User: The target is a DUF4168 domain-containing protein from Flavobacteriia.

Target sequence: MKTIKSLVVLLGIFAFSQINAQEVTDYDLQNFARAYKEMLQLNNKAQKEMAQIISKEGMDLEVYHAINESKNSDYEPDVPKSEFTKYEEIQPEIEKVQNKLEQEVEKAYSKHDLSKQDYKAIAERVKQDQLLQIKLEKILSQI

Starting minibinder sequence: SVKEIYERYLRNDELDPDLNVSVFRLFRRFAASADDDDDDDDDEEDKRVAKRFLSFFPPYFLFLD

Predicted structure:
């Protein structure tokens, strides 16, 4: 009895995963929402770890962000040169936290019965479909 | 209120359902505005704060790919 029901669910999921322009079921959207929530929690933990690294080096978080944002532009922030040195000295530790986050995020897909490709496909459909966005918001408000 | 969402996100150890929705709406808003609203001056501070917030997420997270 339960083996037959499990087989039907697996076949449905498998068939859905093979059709990239697929319809997103309520079941898939719930799993997507759970994966999304876990990834938010993992990222929250990572950002707190990075904030602790920054603070322990004696940097203000706003100064860190100003230097970090300048890497993508042609302006130089009005901060002491010593802050640039601190910024560079902590990058190995920051990168370690970011790499750990990426590893944890990679595991979050399978914990919620999704491949990375399934997650990305659902995310793309949600981006394009306002009804899916409304459904997803409702699910997120309940979990 | 983008700054308030970001500060609340950083401050809490547990993300309640209301915050999850608020973060999702933030992603949706700035994914949509990337198409046409990059030149909208009303959102410049919110865009700057959102960019800072989102810079810590993996590239393929949600709407960031």
């Amino acid at each position: 009895m339960k083996t037959i029901k499990s087989l039907v669910v697996l076949l449905g999921i498998f068939a859905f995963s093979q059709i990239n322009a697929q319809e997103v079921t309520d079941y898939d959207l719930q799993n997507f929402a759970r994966a999304y929530k876990e990834m938010l929690q993992l990222n929250n933990k990572a950002q707190k770890e990075m904030a602790q690294i920054i603070s322990k080096e004696g940097m203000d978080l706003e100064v860190y962000h100003a230097i970090n944002e300048s890497k993508n532009s042609d302006y130089e922030p009005d901060v002491p040169k010593s802050e640039f040195t601190k910024y560079e000295e902590i990058q190995p530790e920051i990168e370690k936290v970011q790499n750990k986050l990426e590893q944890e995020v990679e595991k979050a897909y399978s914990k919620h019965d999704l491949s990375k490709q399934d997650y990305k496909a659902i995310a793309e459909r949600v981006k394009q479909d306002q009804l899916l966005q409304i459904k997803l918001e409702k699910i997120l408000s309940q979990i | 209120s983008v700054k308030e969402i970001y500060e609340r996100y950083l401050r809490n150890d547990e993300l309640d359902p209301d915050l999850n929705v608020s973060v999702f709406r933030l992603f949706r808003r700035f994914a949509a505005s990337a198409d046409d609203d990059d030149d909208d001056d009303d959102d410049e501070e919110d865009k700057r704060v959102a960019k800072r917030f989102l810079s810590f997420f993996p590239p393929y997270f949600l709407f960031l790919d």

Model: All structures and binding effects here come from computation rather than measurement.

User: Where does a candidate with Arg28 to Leu and Phe61 to Val land relative to the starting sequence?

Model: On par, by prediction. Leu28 still touches the target's Gln133 but cannot keep arginine's salt bridge to Glu137. The smaller Val61 loses phenylalanine's packing on the target's Tyr36, Met39 and Leu40. The contacts don't explain why these losses are tolerated. The starting design remains the parent sequence.

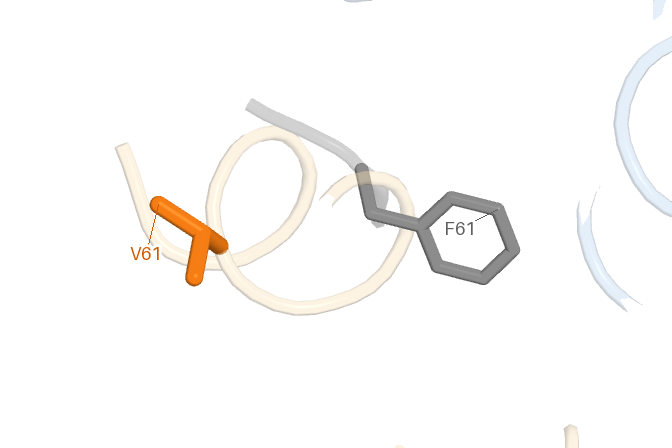
Phe61 to Val, with the old binder overlaid on the new pose, has the old side chain gray and the new orange, and no target residue, otherwise blue, near enough to draw. Each close-up shows one of several predicted models, with close polar atoms joined by dashes; the text follows the consensus of the predictions, so the two can differ.

User: Where does binding stand with Arg28 to Phe and Tyr60 to Pro?

Model: Behind the parent sequence, as modelled. Phe28 trades the salt bridge for packing on the target's Val126 and Lys127. Tyr60 hydrogen-bonds to the target's Glu106 and lies against Tyr109, Lys116 and Lys120, whereas the compact proline only grazes Tyr109. Either edit could be responsible, and neither is kept.

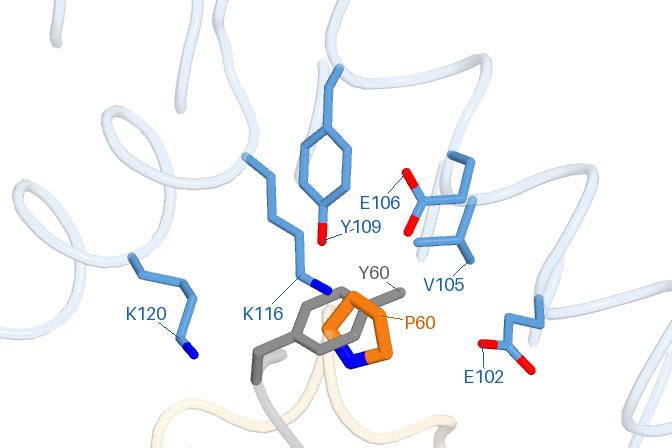
Tyr60 to Pro, near the target's Glu106, Tyr109, Lys116 and Lys120.

User: Would it bind better or worse after Asp13 to Arg and Arg28 to Tyr?

Model: Far worse, the prediction says. No reliable pose emerges, so the new contacts are unknown. The edits remove salt bridges to the target's Lys48 and Glu137, and a positive Arg13 might repel that lysine.

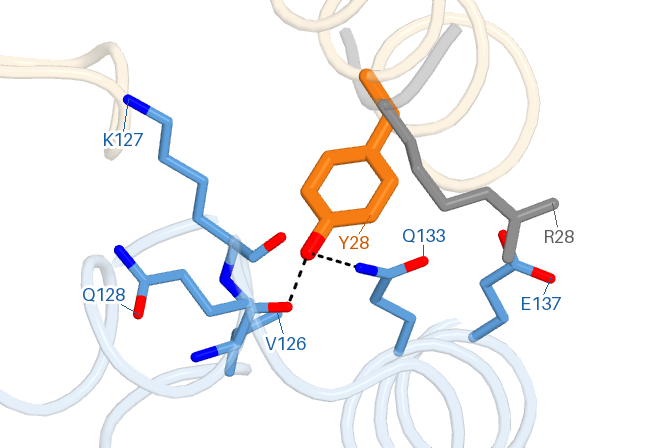
Arg28 to Tyr, near the target's Lys127, Gln133 and Glu137.

User: Does Leu10 to Tyr, with Val23 to Tyr and Phe61 to Arg, gain or lose affinity?

Model: It loses a great deal of predicted affinity, and its placement is uncertain. In the parent sequence, Leu10 rests on the target's Gln47, while Val23 and Phe61 meet Leu40. Bulky rings may crowd these sites, and arginine may put charge on a nonpolar patch.

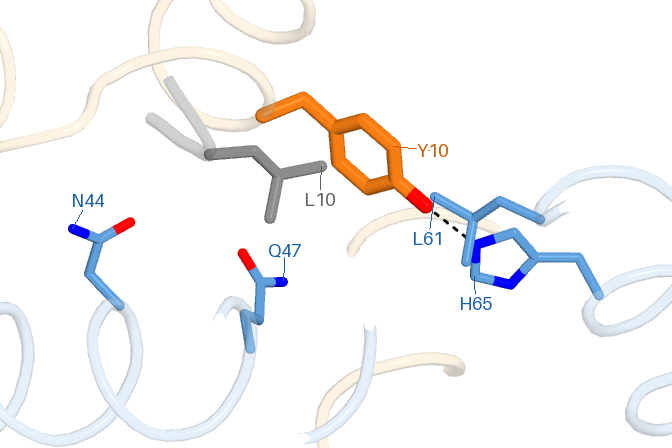
Leu10 to Tyr, near the target's Asn44, Gln47 and His65.

User: Stronger or weaker with Asn20 to Ile and Val23 to Ile?

Model: Stronger, as computed. In the binder's second helix, polar Asn20 touches only the target's Leu40, while Ile20 also reaches Lys37 and Leu140. Ile23 stays on Leu40, as valine does. Fuller nonpolar cover of these leucines plausibly helps, though the edits aren't tested separately. This becomes the parent sequence.

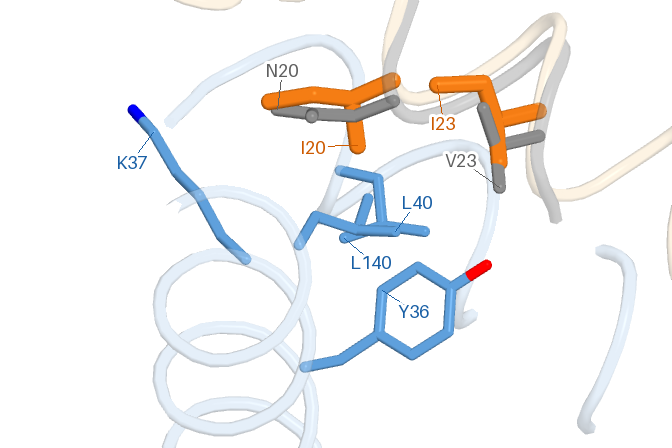
Asn20 to Ile and Val23 to Ile, near the target's Lys37, Leu40 and Leu140.

User: Would Val21 to Ala, Lys51 to Arg and Leu64 to Lys make it hold on more firmly?

Model: Yes, much more firmly, in the prediction. Val21 touches the target's Glu137, Leu140 and Ser141, but Ala21 keeps only Ser141. Positions 51 and 64 make no lasting contact before or after. Elsewhere, the binder's Tyr6, Pro17 and Leu62 gain packing, so it may settle differently, but the contacts don't account for so large a gain. All three edits are carried forward.

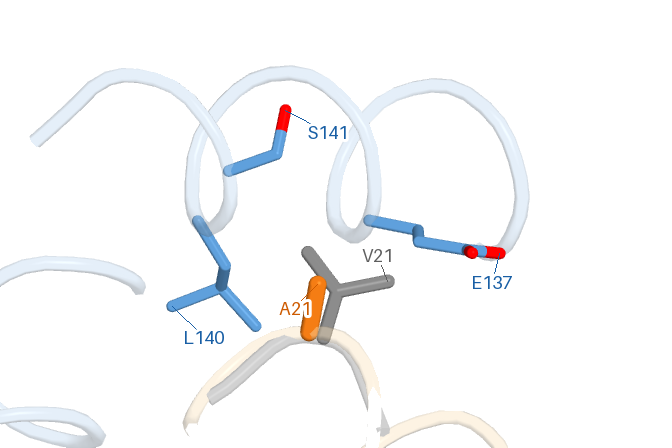
Val21 to Ala, near the target's Glu137, Leu140 and Ser141.

User: Where does Arg52 to Asn with Tyr60 to Glu land?

Model: Far below the parent sequence, by prediction. Asn52 still touches the target's His65 but gives up salt bridges to Glu62 and Glu69. Glu60 pairs with the target's Lys116, yet loses tyrosine's broad packing and approaches the likewise negative Glu106, which probably repels it.

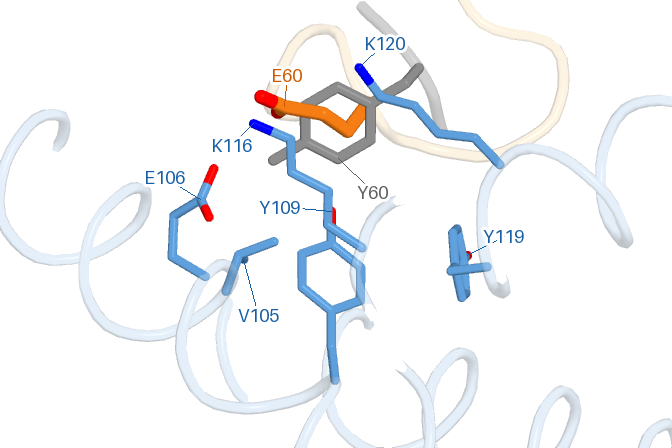
Tyr60 to Glu, near the target's Glu106, Tyr109 and Lys116.

User: Where does binding stand with Tyr9 to Phe, Phe53 to Leu and Tyr60 to Glu?

Model: Far behind, as modelled. Without its hydroxyl, residue 9 loses hydrogen bonds to the target's Asn43 and the backbone at Leu40. Position 53 only brushes the target with either side chain. Glu60 forms a salt bridge with the target's Lys120, apparently too little to offset the lost hydrogen bonds and ring packing.

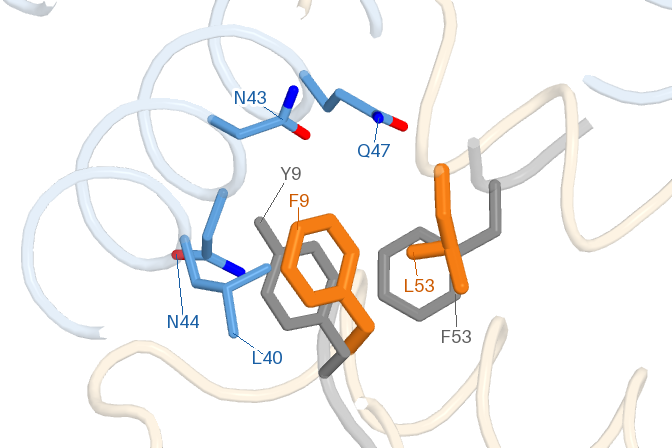
Tyr9 to Phe and Phe53 to Leu, near the target's Leu40, Asn43, Asn44 and Gln47.

User: Better or worse after Tyr60 to Glu and Phe61 to Ile?

Model: Far worse, according to the prediction. Glu60 bonds with the target's Tyr109 and Lys116 but again sits near Glu106. Ile61 loses the ring's contact with the target's Tyr36 and Met39. Since an earlier candidate tolerates valine there, suspicion leans toward the glutamate.

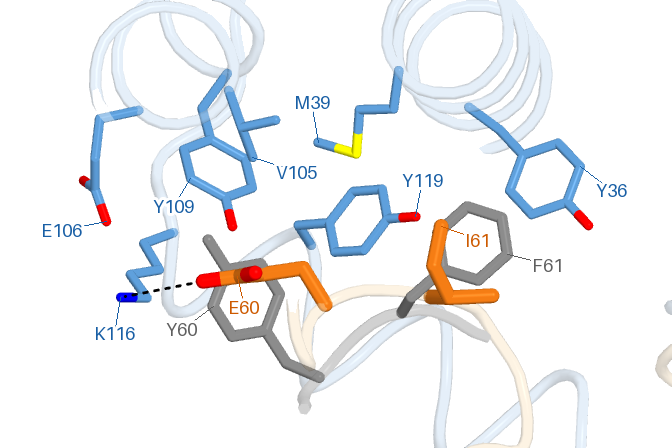
Tyr60 to Glu and Phe61 to Ile, near the target's Tyr36, Met39, Glu106 and Lys116.

User: Does Arg52 to Asn with Phe57 to Met gain or lose affinity?

Model: It gains predicted affinity. Asn52 exchanges arginine's salt bridges for a hydrogen bond to the target's Asn68 and packing on Glu69, which now pairs with the binder's Arg48. Flexible, nonpolar Met57 preserves phenylalanine's contacts with the target's Leu40 and Asn43. Neither edit earns sole credit, but the result suggests Glu60 is the trouble in the earlier Asn52 candidate. This is the new parent sequence.

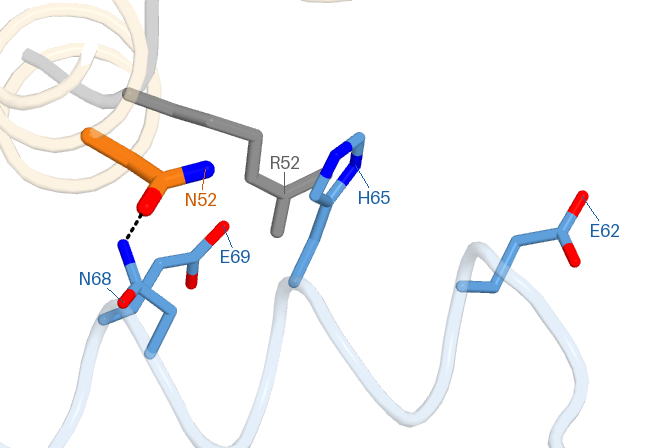
Arg52 to Asn, near the target's Glu62, His65, Asn68 and Glu69.

User: Stronger or weaker with Phe24 to Leu and Tyr60 to Glu?

Model: Much weaker, as computed. Phe24 spans the target's Tyr36, Gln133, Leu136, Glu137 and Leu140, while the smaller leucine reaches only Tyr36 and Leu136. Glu60 pairs with the target's Lys116 but lies close to both Glu102 and Glu106. Lost packing and repulsion may both contribute.

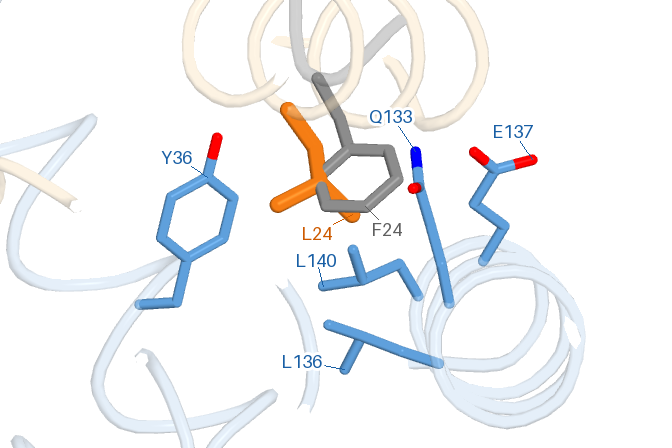
Phe24 to Leu, near the target's Tyr36, Leu136 and Leu140.

User: Would Ile23 to Leu and Arg28 to Tyr give a firmer hold?

Model: No, a far looser one is expected. Leu23 still meets the target's Leu40. Tyr28 keeps a hydrogen bond to the target's Gln133 and adds packing on Lys127, but loses the Glu137 salt bridge. That may matter, though the first candidate loses it without apparent cost, so the explanation is incomplete.

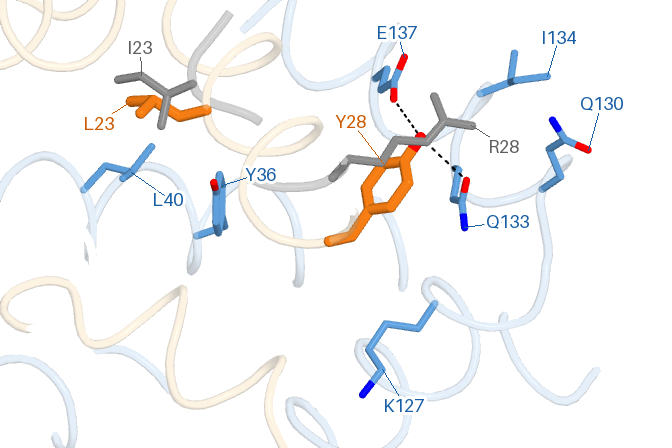
Arg28 to Tyr and Ile23 to Leu, near the target's Leu40, Gln133 and Glu137.

User: Where does the candidate with Tyr6 to Trp, Leu10 to Val and Leu62 to Ile land?

Model: Far below the parent sequence, by prediction. Trp6 touches the target's Gln47 but loses tyrosine's hydrogen bond to it and the contact with His65. The shorter Val10 hardly reaches Gln47, where leucine packs. Ile62 keeps most of its nonpolar surroundings but misses the target's Ala123. These small misfits may add up.

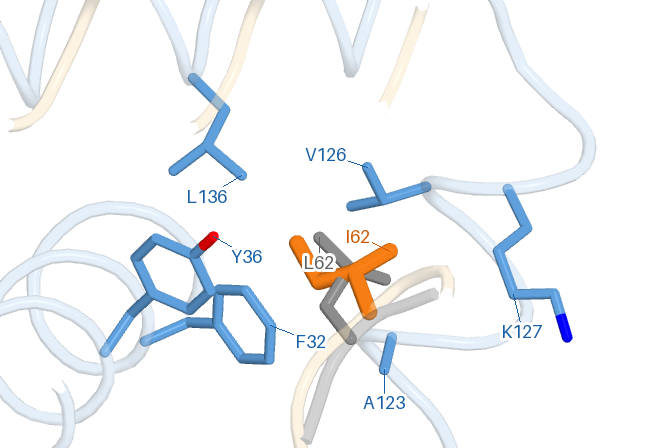
Leu62 to Ile, near the target's Phe32, Tyr36, Ala123 and Val126.

User: Where does binding stand with Arg28 to Leu, Phe53 to Leu and Phe61 to Ile?

Model: Far behind, as modelled. Leu28 loses the bonds to the target's Gln133 and Glu137, and Ile61 withdraws from Tyr36, Met39 and Leu40. Leu53 adds a backbone hydrogen bond to the target's Gln47. Similar losses are tolerated in the first candidate, so the different parent sequence or Leu53 may matter.

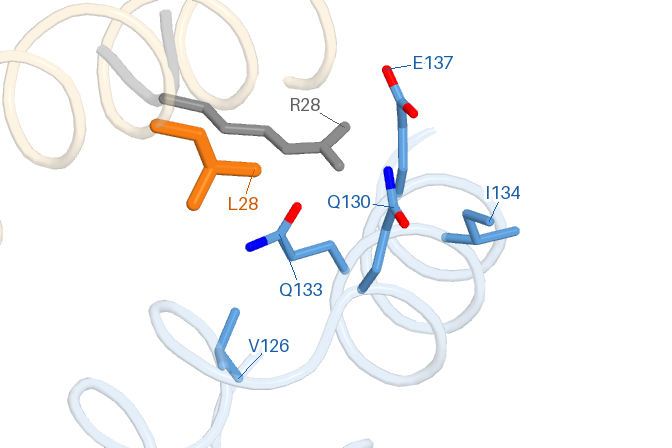
Arg28 to Leu, near the target's Gln133 and Glu137.

User: Better or worse after Lys3 to Arg, Arg28 to Leu and Tyr60 to Glu?

Model: Far worse, the prediction says. Arg3 gains a salt bridge to the target's Glu62, where lysine makes no lasting contact, while Leu28 loses the one to Glu137. Glu60 packs on the target's Lys116 and Lys120 and pairs with the former. No nearby like charge shows up here, so repulsion alone cannot explain the poor run of Glu60 candidates.

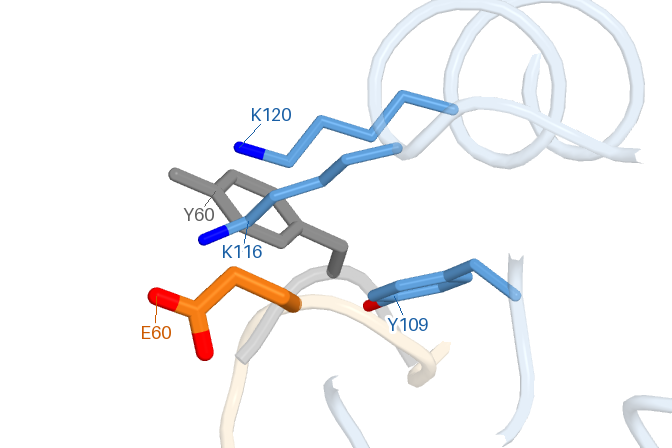
Tyr60 to Glu, near the target's Tyr109, Lys116 and Lys120.

User: Does Phe56 to Glu with Phe61 to Tyr gain or lose affinity?

Model: It loses much of its predicted affinity and has no dependable pose. Phe56 nestles against the target's Gln47, Met50, Tyr64 and His65, where burying a charge is probably costly. Tyr61 would also bring a hydroxyl to the nonpolar patch around the target's Met39.

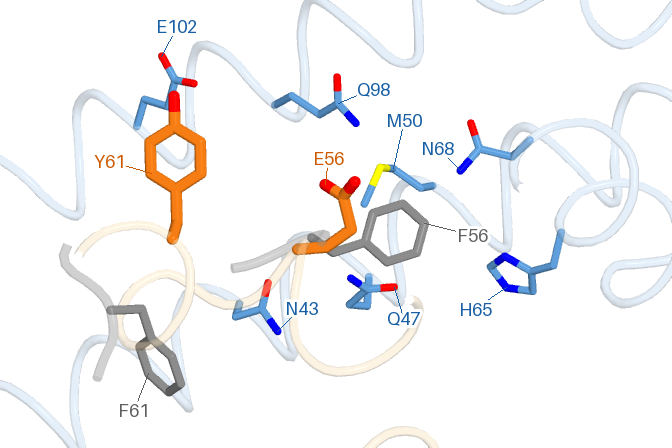
Phe56 to Glu and Phe61 to Tyr, near the target's Asn43, Gln47, Met50 and His65.

User: Which design is best overall, and what does this target want?

Model: The best carries Asn20 to Ile, Val21 to Ala, Val23 to Ile, Lys51 to Arg, Arg52 to Asn, Phe57 to Met and Leu64 to Lys. It is predicted to bind far better than the start, with a confidently modelled interface.

Final sequence: SVKEIYERYLRNDELDPDLIASIFRLFRRFAASADDDDDDDDDEEDKRVARNFLSFMPPYFLFKD

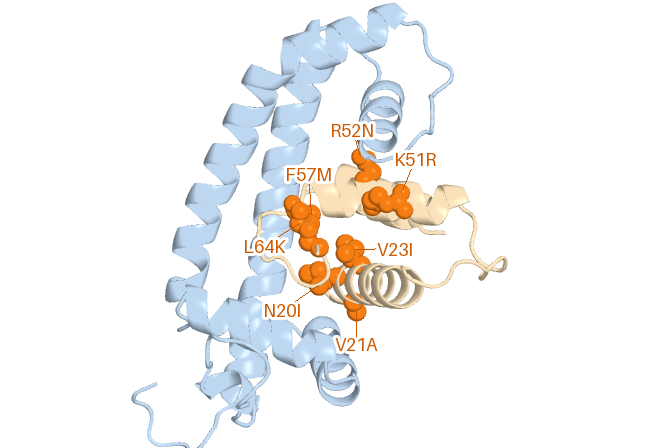
The final complex, with the target pale blue, the binder pale orange and the changed side chains as orange spheres.

Model: The predictions favor nonpolar cover of the target's Tyr36, Leu40 and Leu140, supplied by the binder's Ile20, Ile23, Phe24, Met57, Phe61 and Leu62, with a small Ala21 alongside. They favor aromatic rings at binder positions 56 and 60, Leu10 against the target's Gln47, and hydrogen bonds from Tyr6, Tyr9 and Asn52. The binder's Asp13 complements the target's Lys48, and Arg25 and Arg28 complement Glu137.

They disfavor candidates that put glutamate at 56 or 60, reverse the charge at 13, or shrink Phe24. Replacing Arg28 or Phe61 is tolerated once and otherwise accompanies losses. Because every candidate combines edits, these preferences at individual positions remain inferences.